Mutating a minibinder against a LysM domain-containing protein

The target is a LysM domain-containing protein from Actinomycetes, or possibly one domain of it: MSIHMQQPQPYDLVGDRIQIAGIAGGAFEANFDYRLHEGHDEVTGYFMAGDGSGGHSQFQIIVDVSNAGFLLDRIFVEVFHTSPKDGAELDKVVVPIILGTKIVPDYHTYIEHTVAQGETLWSIATQYYGSGNLYHRLVAANPTTLTNPNVIRPGDIVKVPQA

The starting design is a minibinder of 83 residues: LSEKNKQVLDLGFLLLKLYYNKDGNRVVEIEEVENGVPRVIEVIISKDPEVLKESFKEFVEKHGLDEKYHKHFVHFLYKVFGQ

Predicted starting complex, target first:
Amino acid sequence: MSIHMQQPQPYDLVGDRIQIAGIAGGAFEANFDYRLHEGHDEVTGYFMAGDGSGGHSQFQIIVDVSNAGFLLDRIFVEVFHTSPKDGAELDKVVVPIILGTKIVPDYHTYIEHTVAQGETLWSIATQYYGSGNLYHRLVAANPTTLTNPNVIRPGDIVKVPQA
Amino acid sequence: LSEKNKQVLDLGFLLLKLYYNKDGNRVVEIEEVENGVPRVIEVIISKDPEVLKESFKEFVEKHGLDEKYHKHFVHFLYKVFGQ
Repeated sequence: MSIHMQQPQPYDLVGDRIQIAGIAGGAFEANFDYRLHEGHDEVTGYFMAGDGSGGHSQFQIIVDVSNAGFLLDRIFVEVFHTSPKDGAELDKVVVPIILGTKIVPDYHTYIEHTVAQGETLWSIATQYYGSGNLYHRLVAANPTTLTNPNVIRPGDIVKVPQA
Repeated sequence: LSEKNKQVLDLGFLLLKLYYNKDGNRVVEIEEVENGVPRVIEVIISKDPEVLKESFKEFVEKHGLDEKYHKHFVHFLYKVFGQ
């Protein structure tokens, strides 16, 4: 195993300063690459581990993503090394994590509201946001269930993102 | 905070839904998401915060999750119920 990831672990909830740590070796010139991404942006870099042949060593780096343009809070941490021959990405480890930061501050949490008799999206927005004018946030957060905002019924489930 | 307006932590593969039931007990519903389909796999009910914490620890161990999930769940539990 060329790369043994100790941090992060799958679905860890982390802040903007992400520790990537473990034991690695067997890479050309002892060079490893990392890539943090979610499809809209990425943060890349490198670290050294091992001796450039069969030797392994510990690595620990801190990646600051506070200035990244991530749109989703579930991001993938990838660690790999690169073939000097053809540029292939080798022995890749992919770890999903949850980034609980200001980039997408309300993505992780929401209120699951059950519609009561007589409620409208306007009244629900008034209840949670203080203004019925904000009902468009409810429509945006419920694209498959609120395609027609005038058709909500008692018992319907509405996801209410945090204000 | 009730069964009609649950607080949800969405981790992708798990949903934690927290609320008070009619008897004033704290409820944690845990749903596993597989292929985009949620299924309730655990329901924890107690008035005692320490019972909830211990039940989370048992849940994490039972499902082979990293011990860090227990800490994250406890923080969310306090955020929601400790206001």

The site centres on a target strand running from His108 to Thr114. Binder residues Lys4, Lys6, Val8 and Asp10 pair with it through backbone hydrogen bonds, and binder Lys17 forms a salt bridge with its Glu112. From the binder's second helix, His72 and Phe76 rest on target Leu13 and Thr109, respectively.

All structures and binding effects here are computed predictions, not measurements. Each design is made from the best one so far, called the parent, and is compared with it.

The first design carries p.Leu15Gln in the binder's second strand, where the leucine only grazes target Tyr110. Predicted binding is essentially unchanged, and the mutation is not kept. Glutamine grazes the same ring, so this contact is probably too marginal for polarity to matter much.

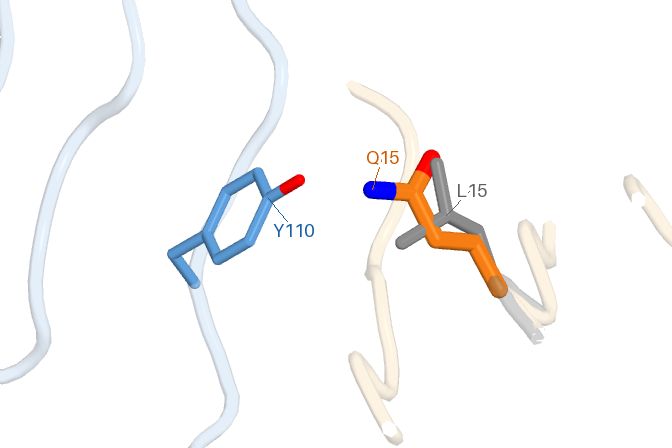
Binder mutation p.Leu15Gln beside target Tyr110, with the old side chain gray, the new one orange and target residues blue. Throughout, dashed lines are the polar contacts of just the one model drawn; some don't hold up in repeat predictions, and the text doesn't count them.

Next comes p.Val8Tyr/p.Phe13Val/p.Tyr69Lys/p.His72Tyr. In the binder, first-strand Val8 pairs with and lies against target Tyr110, and His72 touches target Leu13, while loop residue Phe13 and helix residue Tyr69 make no steady contact. The result is a far poorer predicted binder and is dropped. It cannot be placed reliably on the target. A bulky tyrosine might disturb the strand pairing, but no single mutation can be blamed.

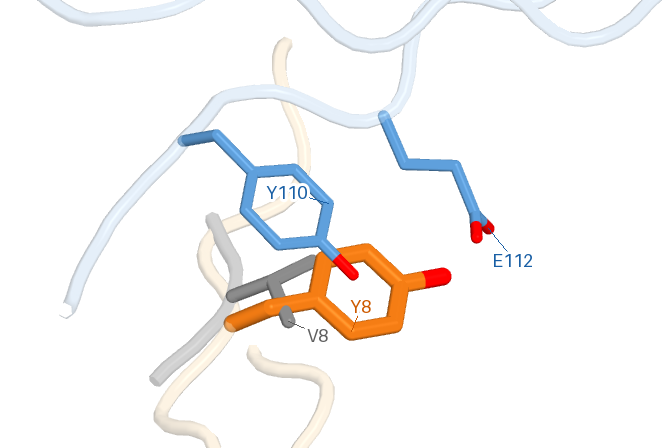
Binder mutation p.Val8Tyr with target Tyr110 and Glu112.

With p.Val8Glu, only the valine lying against target Tyr110 changes. This too is a far poorer predicted binder, so valine stays. No dependable binding arrangement emerges. Valine's compact, branched side chain favors a strand and suits an aromatic neighbor, and a charged glutamate plausibly gives up both advantages.

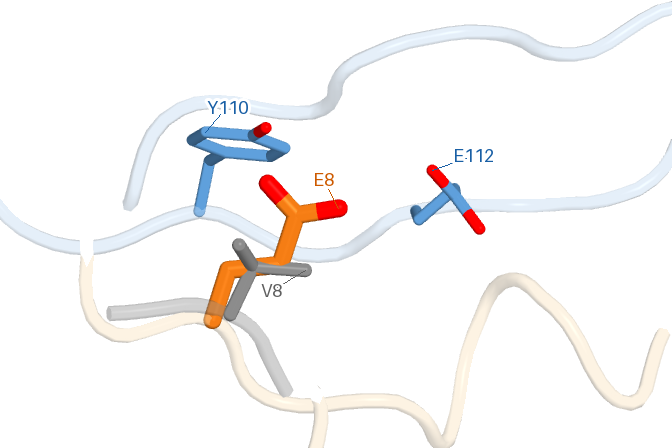
Binder mutation p.Val8Glu with target Tyr110 and Glu112.

In the second helix, p.His72Gln replaces the histidine that rests on target Leu13. The design is a better predicted binder and becomes the parent. The binder shifts, and its Gln72 lies against target Tyr107. Binder His75 gains a hydrogen bond to that tyrosine, while binder Gln7 meets target Ile111 and hydrogen-bonds to Gln162. A flexible amide may let the helix settle where the histidine ring does not.

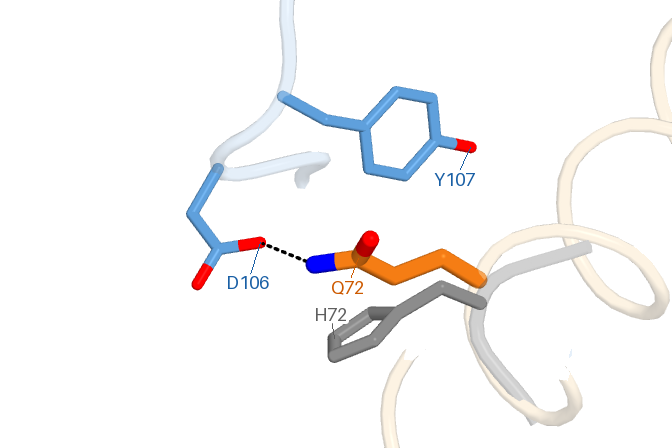
Binder mutation p.His72Gln with target Asp106 and Tyr107.

The mutation p.Lys6Pro alters a loop residue whose backbone bonds to that of target Glu112. It gives a poorer predicted binder and is set aside. Proline keeps the bond and adds side-chain contact with Glu112, but binder Lys4 stops nestling against target Thr114. The ring may constrain the loop awkwardly here, although hydrogen bonds are gained elsewhere and the contacts give no clear explanation.

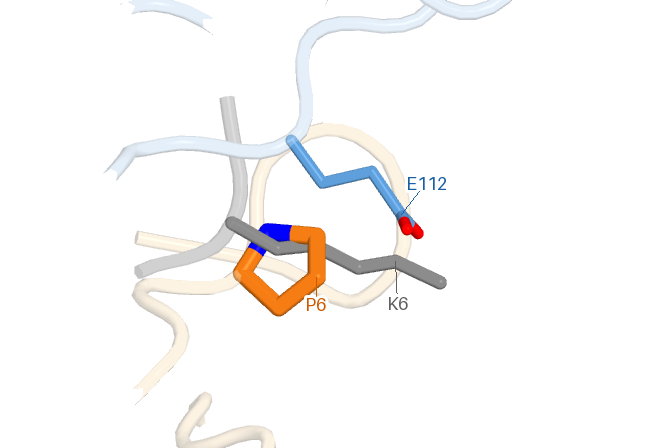
Binder mutation p.Lys6Pro with target Glu112.

In the first strand, p.Gln7Ser shortens the side chain that touches target Ile111 and bonds to Gln162. The prediction is about level with the parent, which is retained. Serine only brushes target Tyr110 and Ile111, suggesting that the glutamine's contacts contribute little.

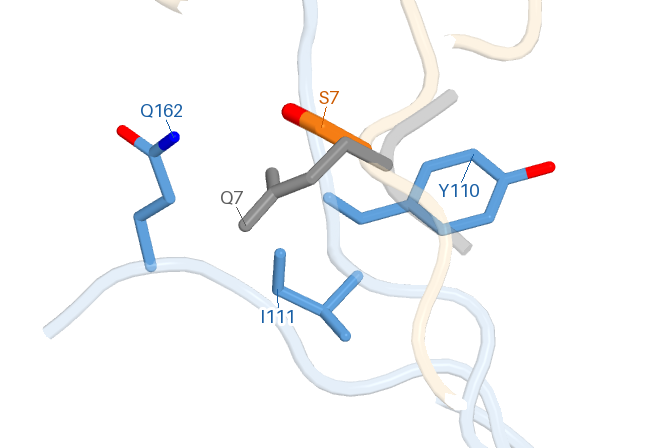
Binder mutation p.Gln7Ser with target Tyr110, Ile111 and Gln162.

Back in the loop, p.Lys4Arg changes a residue that meets target Thr114 through both backbone bonding and packing. This is neither a better nor a poorer predicted binder, and the parent stands. Arginine preserves those contacts and adds a hydrogen bond to the backbone of target Val115. That bond may gain little because water is a competing partner.

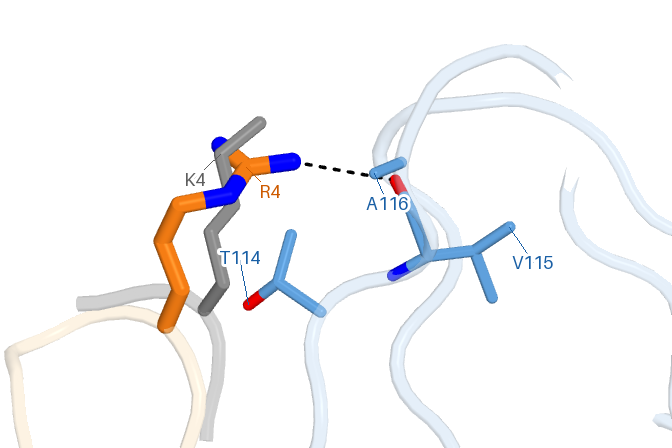
Binder mutation p.Lys4Arg with target Thr114, Val115 and Ala116.

The design p.Glu3Arg/p.Gln7Leu/p.Asp10Ala/p.Lys17Thr spans the loop and the first two strands. In the parent, Glu3 skims target Thr114, Gln7 contacts target Ile111 and Gln162, Asp10 lies against target His108 and Tyr110, and Lys17 bridges to target Glu112. Predicted binding is much poorer, and the set is discarded. The complex has no trustworthy geometry. Losing the salt bridge or the aspartate's contacts could contribute, but their effects are not separated.

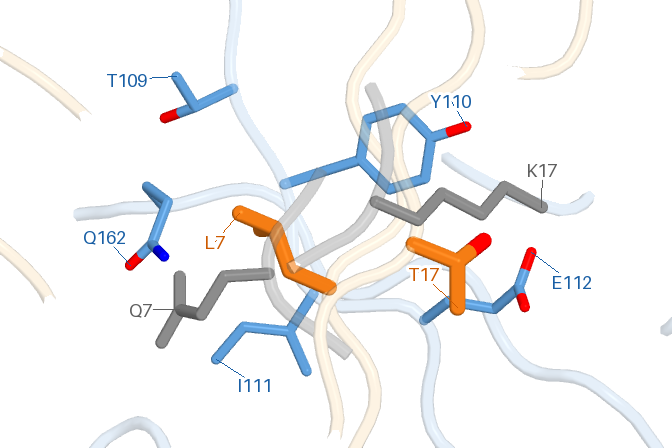
Binder mutations p.Gln7Leu/p.Lys17Thr with target Thr109 through Glu112 and Gln162.

Another combination is p.Lys4Leu/p.Lys17Asn/p.Gln72Asn/p.His75Trp. The two lysines contact target Thr114 and Glu112, respectively, and both helix residues contact target Tyr107. It makes a far poorer predicted binder and is not carried forward. Its position on the target is uncertain, so new contacts cannot be read. Like the previous design it removes binder Lys17, which hints at a role for the salt bridge without isolating it.

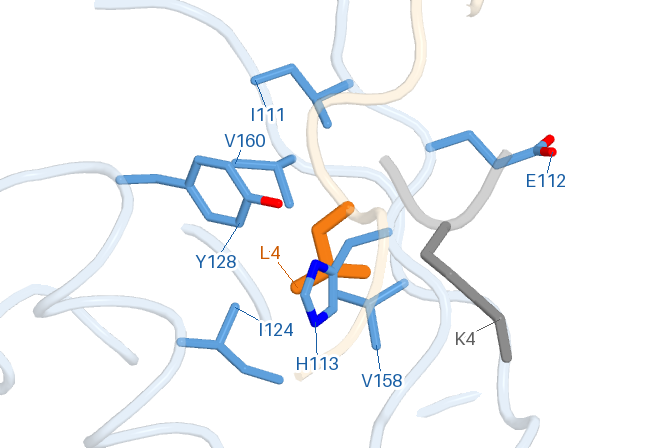
Binder mutation p.Lys4Leu with target residues including Ile111, His113 and Tyr128.

On its own, p.His75Tyr replaces the helix histidine that hydrogen-bonds to target Tyr107. A better predicted binder results, and it takes over as parent. The binder shifts again, setting its Tyr75 against target Leu13, Ile98 and Ile103. Binder Leu11 and Tyr69 reach target Val104, and binder Lys71 forms a salt bridge with target Asp73, although the bond from binder Gln7 to target Gln162 is lost. The larger ring probably helps by covering a hydrophobic patch and reseating the helix.

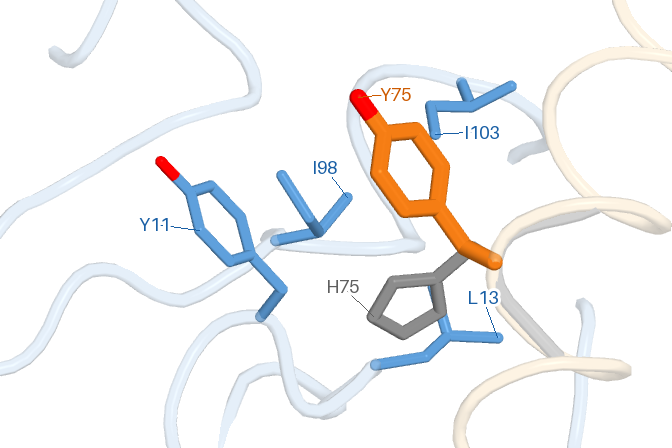
Binder mutation p.His75Tyr with target Tyr11, Leu13, Ile98 and Ile103.

One helical turn away is p.Gln72Leu. In this parent, the glutamine bonds to the backbone of target Gly100 and sits among target Ile103, Val104 and Tyr107. The design is a better predicted binder, and leucine is carried forward. It keeps those packing partners and adds target Leu13, while binder Leu11 leaves target Val104. In such nonpolar surroundings, burying a hydrocarbon side chain appears to be worth more than the lost hydrogen bond.

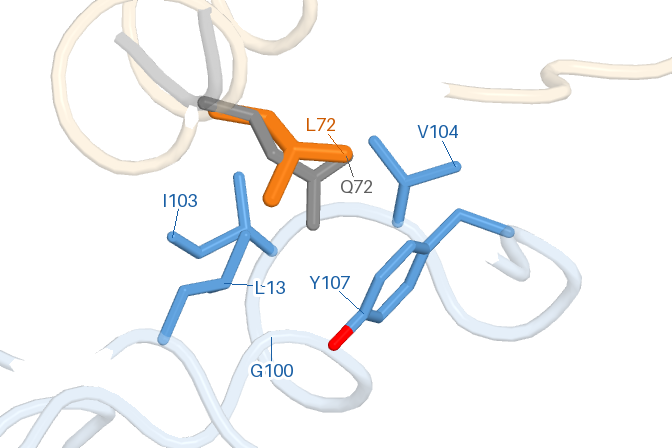
Binder mutation p.Gln72Leu with target Leu13, Gly100, Ile103, Val104 and Tyr107.

The next design is p.Lys4Pro/p.Lys6Pro/p.Leu15Lys/p.Tyr19Phe. The loop lysines pair with the backbone of target Thr114 and Glu112. In the binder's second strand, Leu15 grazes target Tyr110 and Tyr19 has no steady contact. Together the mutations yield a better predicted binder, and all four enter the parent.

Binder Pro6 keeps its backbone bond and lies against target Glu112, while binder Pro4 and Phe19 make no lasting contact. Binder Asn5 now engages target His113 and the Thr114 backbone, and binder Val8 reaches target Glu112. Against this, binder Asp10, Lys17 and Lys79 each lose an interaction, and the new Lys15 sits near the like charge of target Lys159. The prolines may preshape the loop, but p.Lys6Pro alone is unfavorable in an earlier parent, so any benefit from it seems to depend on context.

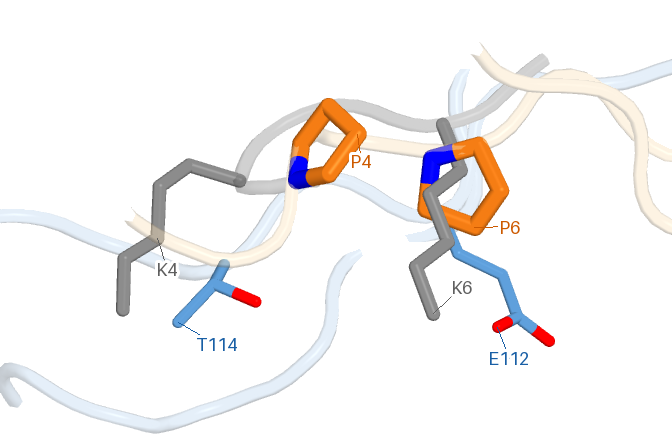
Binder mutations p.Lys4Pro/p.Lys6Pro with target Glu112 and Thr114.

From this parent, p.Pro6Gln exchanges the proline lying against target Glu112. The design is a poorer predicted binder, so proline remains. Glutamine holds the backbone bond but not the packing, and contacts from binder Asn5 to target His113 and from binder Tyr78 to target Tyr11 fall away. In this version of the loop, proline's rigidity may help position its neighbors.

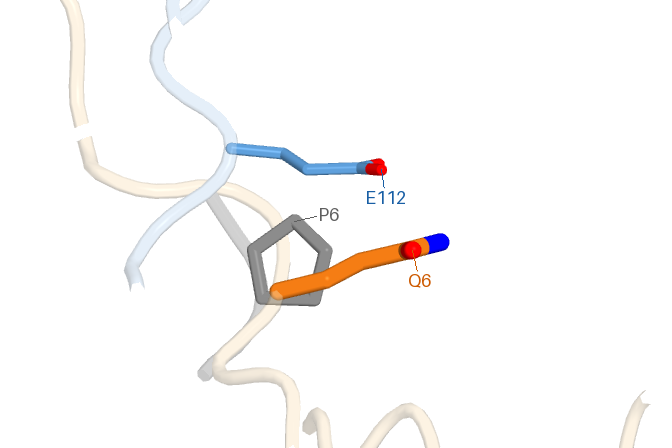
Binder mutation p.Pro6Gln with target Glu112.

The same proline changes in p.Pro6Lys/p.Gln7His/p.Val37Asn/p.Lys68Ser. In the parent, Gln7 touches target Ile111 and again bonds to Gln162, fourth-strand Val37 has no steady contact, and helix residue Lys68 leans on target Ile103 and Val104. This is a far poorer predicted binder, and the parent is unchanged. Binder Lys6 retains only the backbone bond, His7 still meets target Ile111, and Ser68 hardly reaches the target. Binder Tyr75 also loses target Asp73. Weaker support at both loop and helix may outweigh the contacts gained along the binder's strands, though the individual effects are unknown.

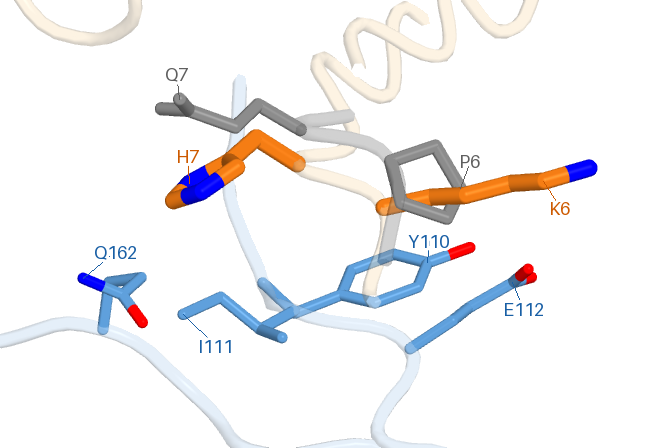
Binder mutations p.Pro6Lys/p.Gln7His with target Tyr110, Ile111, Glu112 and Gln162.

With p.Pro6Leu, the ring against target Glu112 becomes an open, branched hydrocarbon. Predicted binding is much poorer, and the mutation is rejected. Leucine keeps both the backbone bond and the packing, yet binder Asn5 loses contacts with target His113 and Thr114, and binder Asp10 loses a hydrogen bond to target Tyr110. This suggests that proline serves this parent through backbone shape more than through hydrophobic contact.

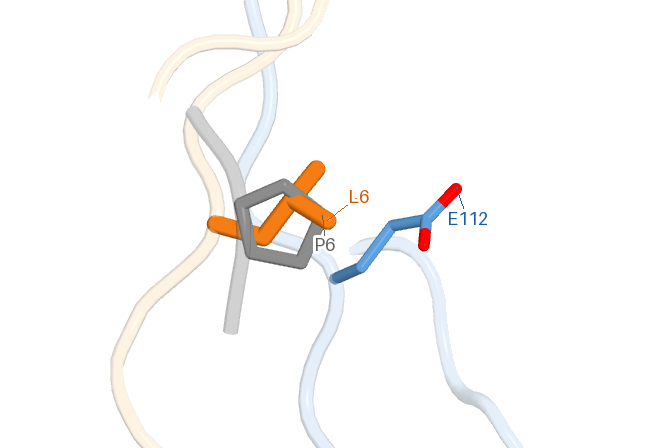
Binder mutation p.Pro6Leu with target Glu112.

The mutation p.Leu72His restores the starting residue where leucine sits among target Leu13, Ile103, Val104 and Tyr107. It produces a far poorer predicted binder, so leucine is retained. Histidine touches target Gly100 in place of Leu13 and keeps the other neighbors, while binder Tyr75 loses its hydrogen bond and packing with target Asp73. A rigid, polar ring probably fits this nonpolar patch badly, consistent with the earlier gains from glutamine and then leucine.

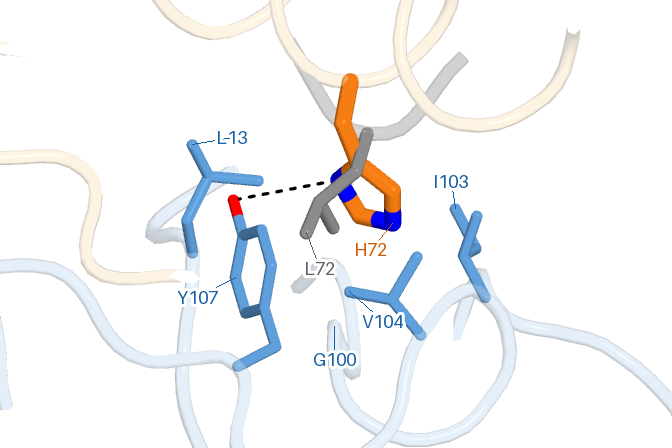
Binder mutation p.Leu72His with target Leu13, Gly100, Ile103, Val104 and Tyr107.

The best design overall carries p.Lys4Pro/p.Lys6Pro/p.Leu15Lys/p.Tyr19Phe/p.His72Leu/p.His75Tyr. It is a far better predicted binder than the starting design, with a confidently modelled interface. Its sequence is: LSEPNPQVLDLGFLKLKLFYNKDGNRVVEIEEVENGVPRVIEVIISKDPEVLKESFKEFVEKHGLDEKYHKLFVYFLYKVFGQ

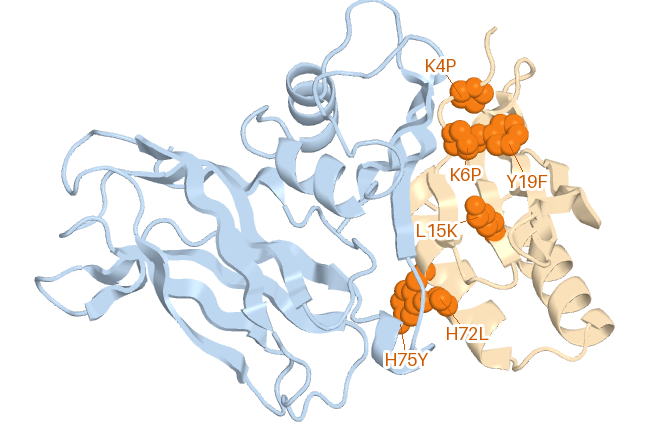
The whole final complex, with the target pale blue, the binder pale orange and side chains that differ from the start as orange spheres.

The predictions favor a binder that holds this target in two ways. The first is backbone pairing along the target strand, through binder positions 6, 8 and 10. Position 8 does well with a compact hydrophobic valine against target Tyr110, and glutamate there is best avoided. Within the final loop, proline at position 6 is favored over glutamine or leucine, though it does not help in every background. Binder Asp10, beside target His108 and Tyr110, and binder Lys17, opposite target Glu112, are prudent to keep, but they are changed only in combinations.

The second is a helix covering the hydrophobic patch of target Leu13, Ile98, Ile103 and Val104. Here the predictions favor an aliphatic leucine at binder position 72 and a tyrosine at 75, which can both cover nonpolar surface and hydrogen-bond to target Asp73. Binder Phe76 and Tyr78 extend the packing, and binder Lys71 and Lys79 pair with target Asp73 and Asp12. Extra side-chain hydrogen bonds from binder positions 4 and 7 bring little predicted benefit, and histidine at 72 or 75 is the choice to avoid on this helix.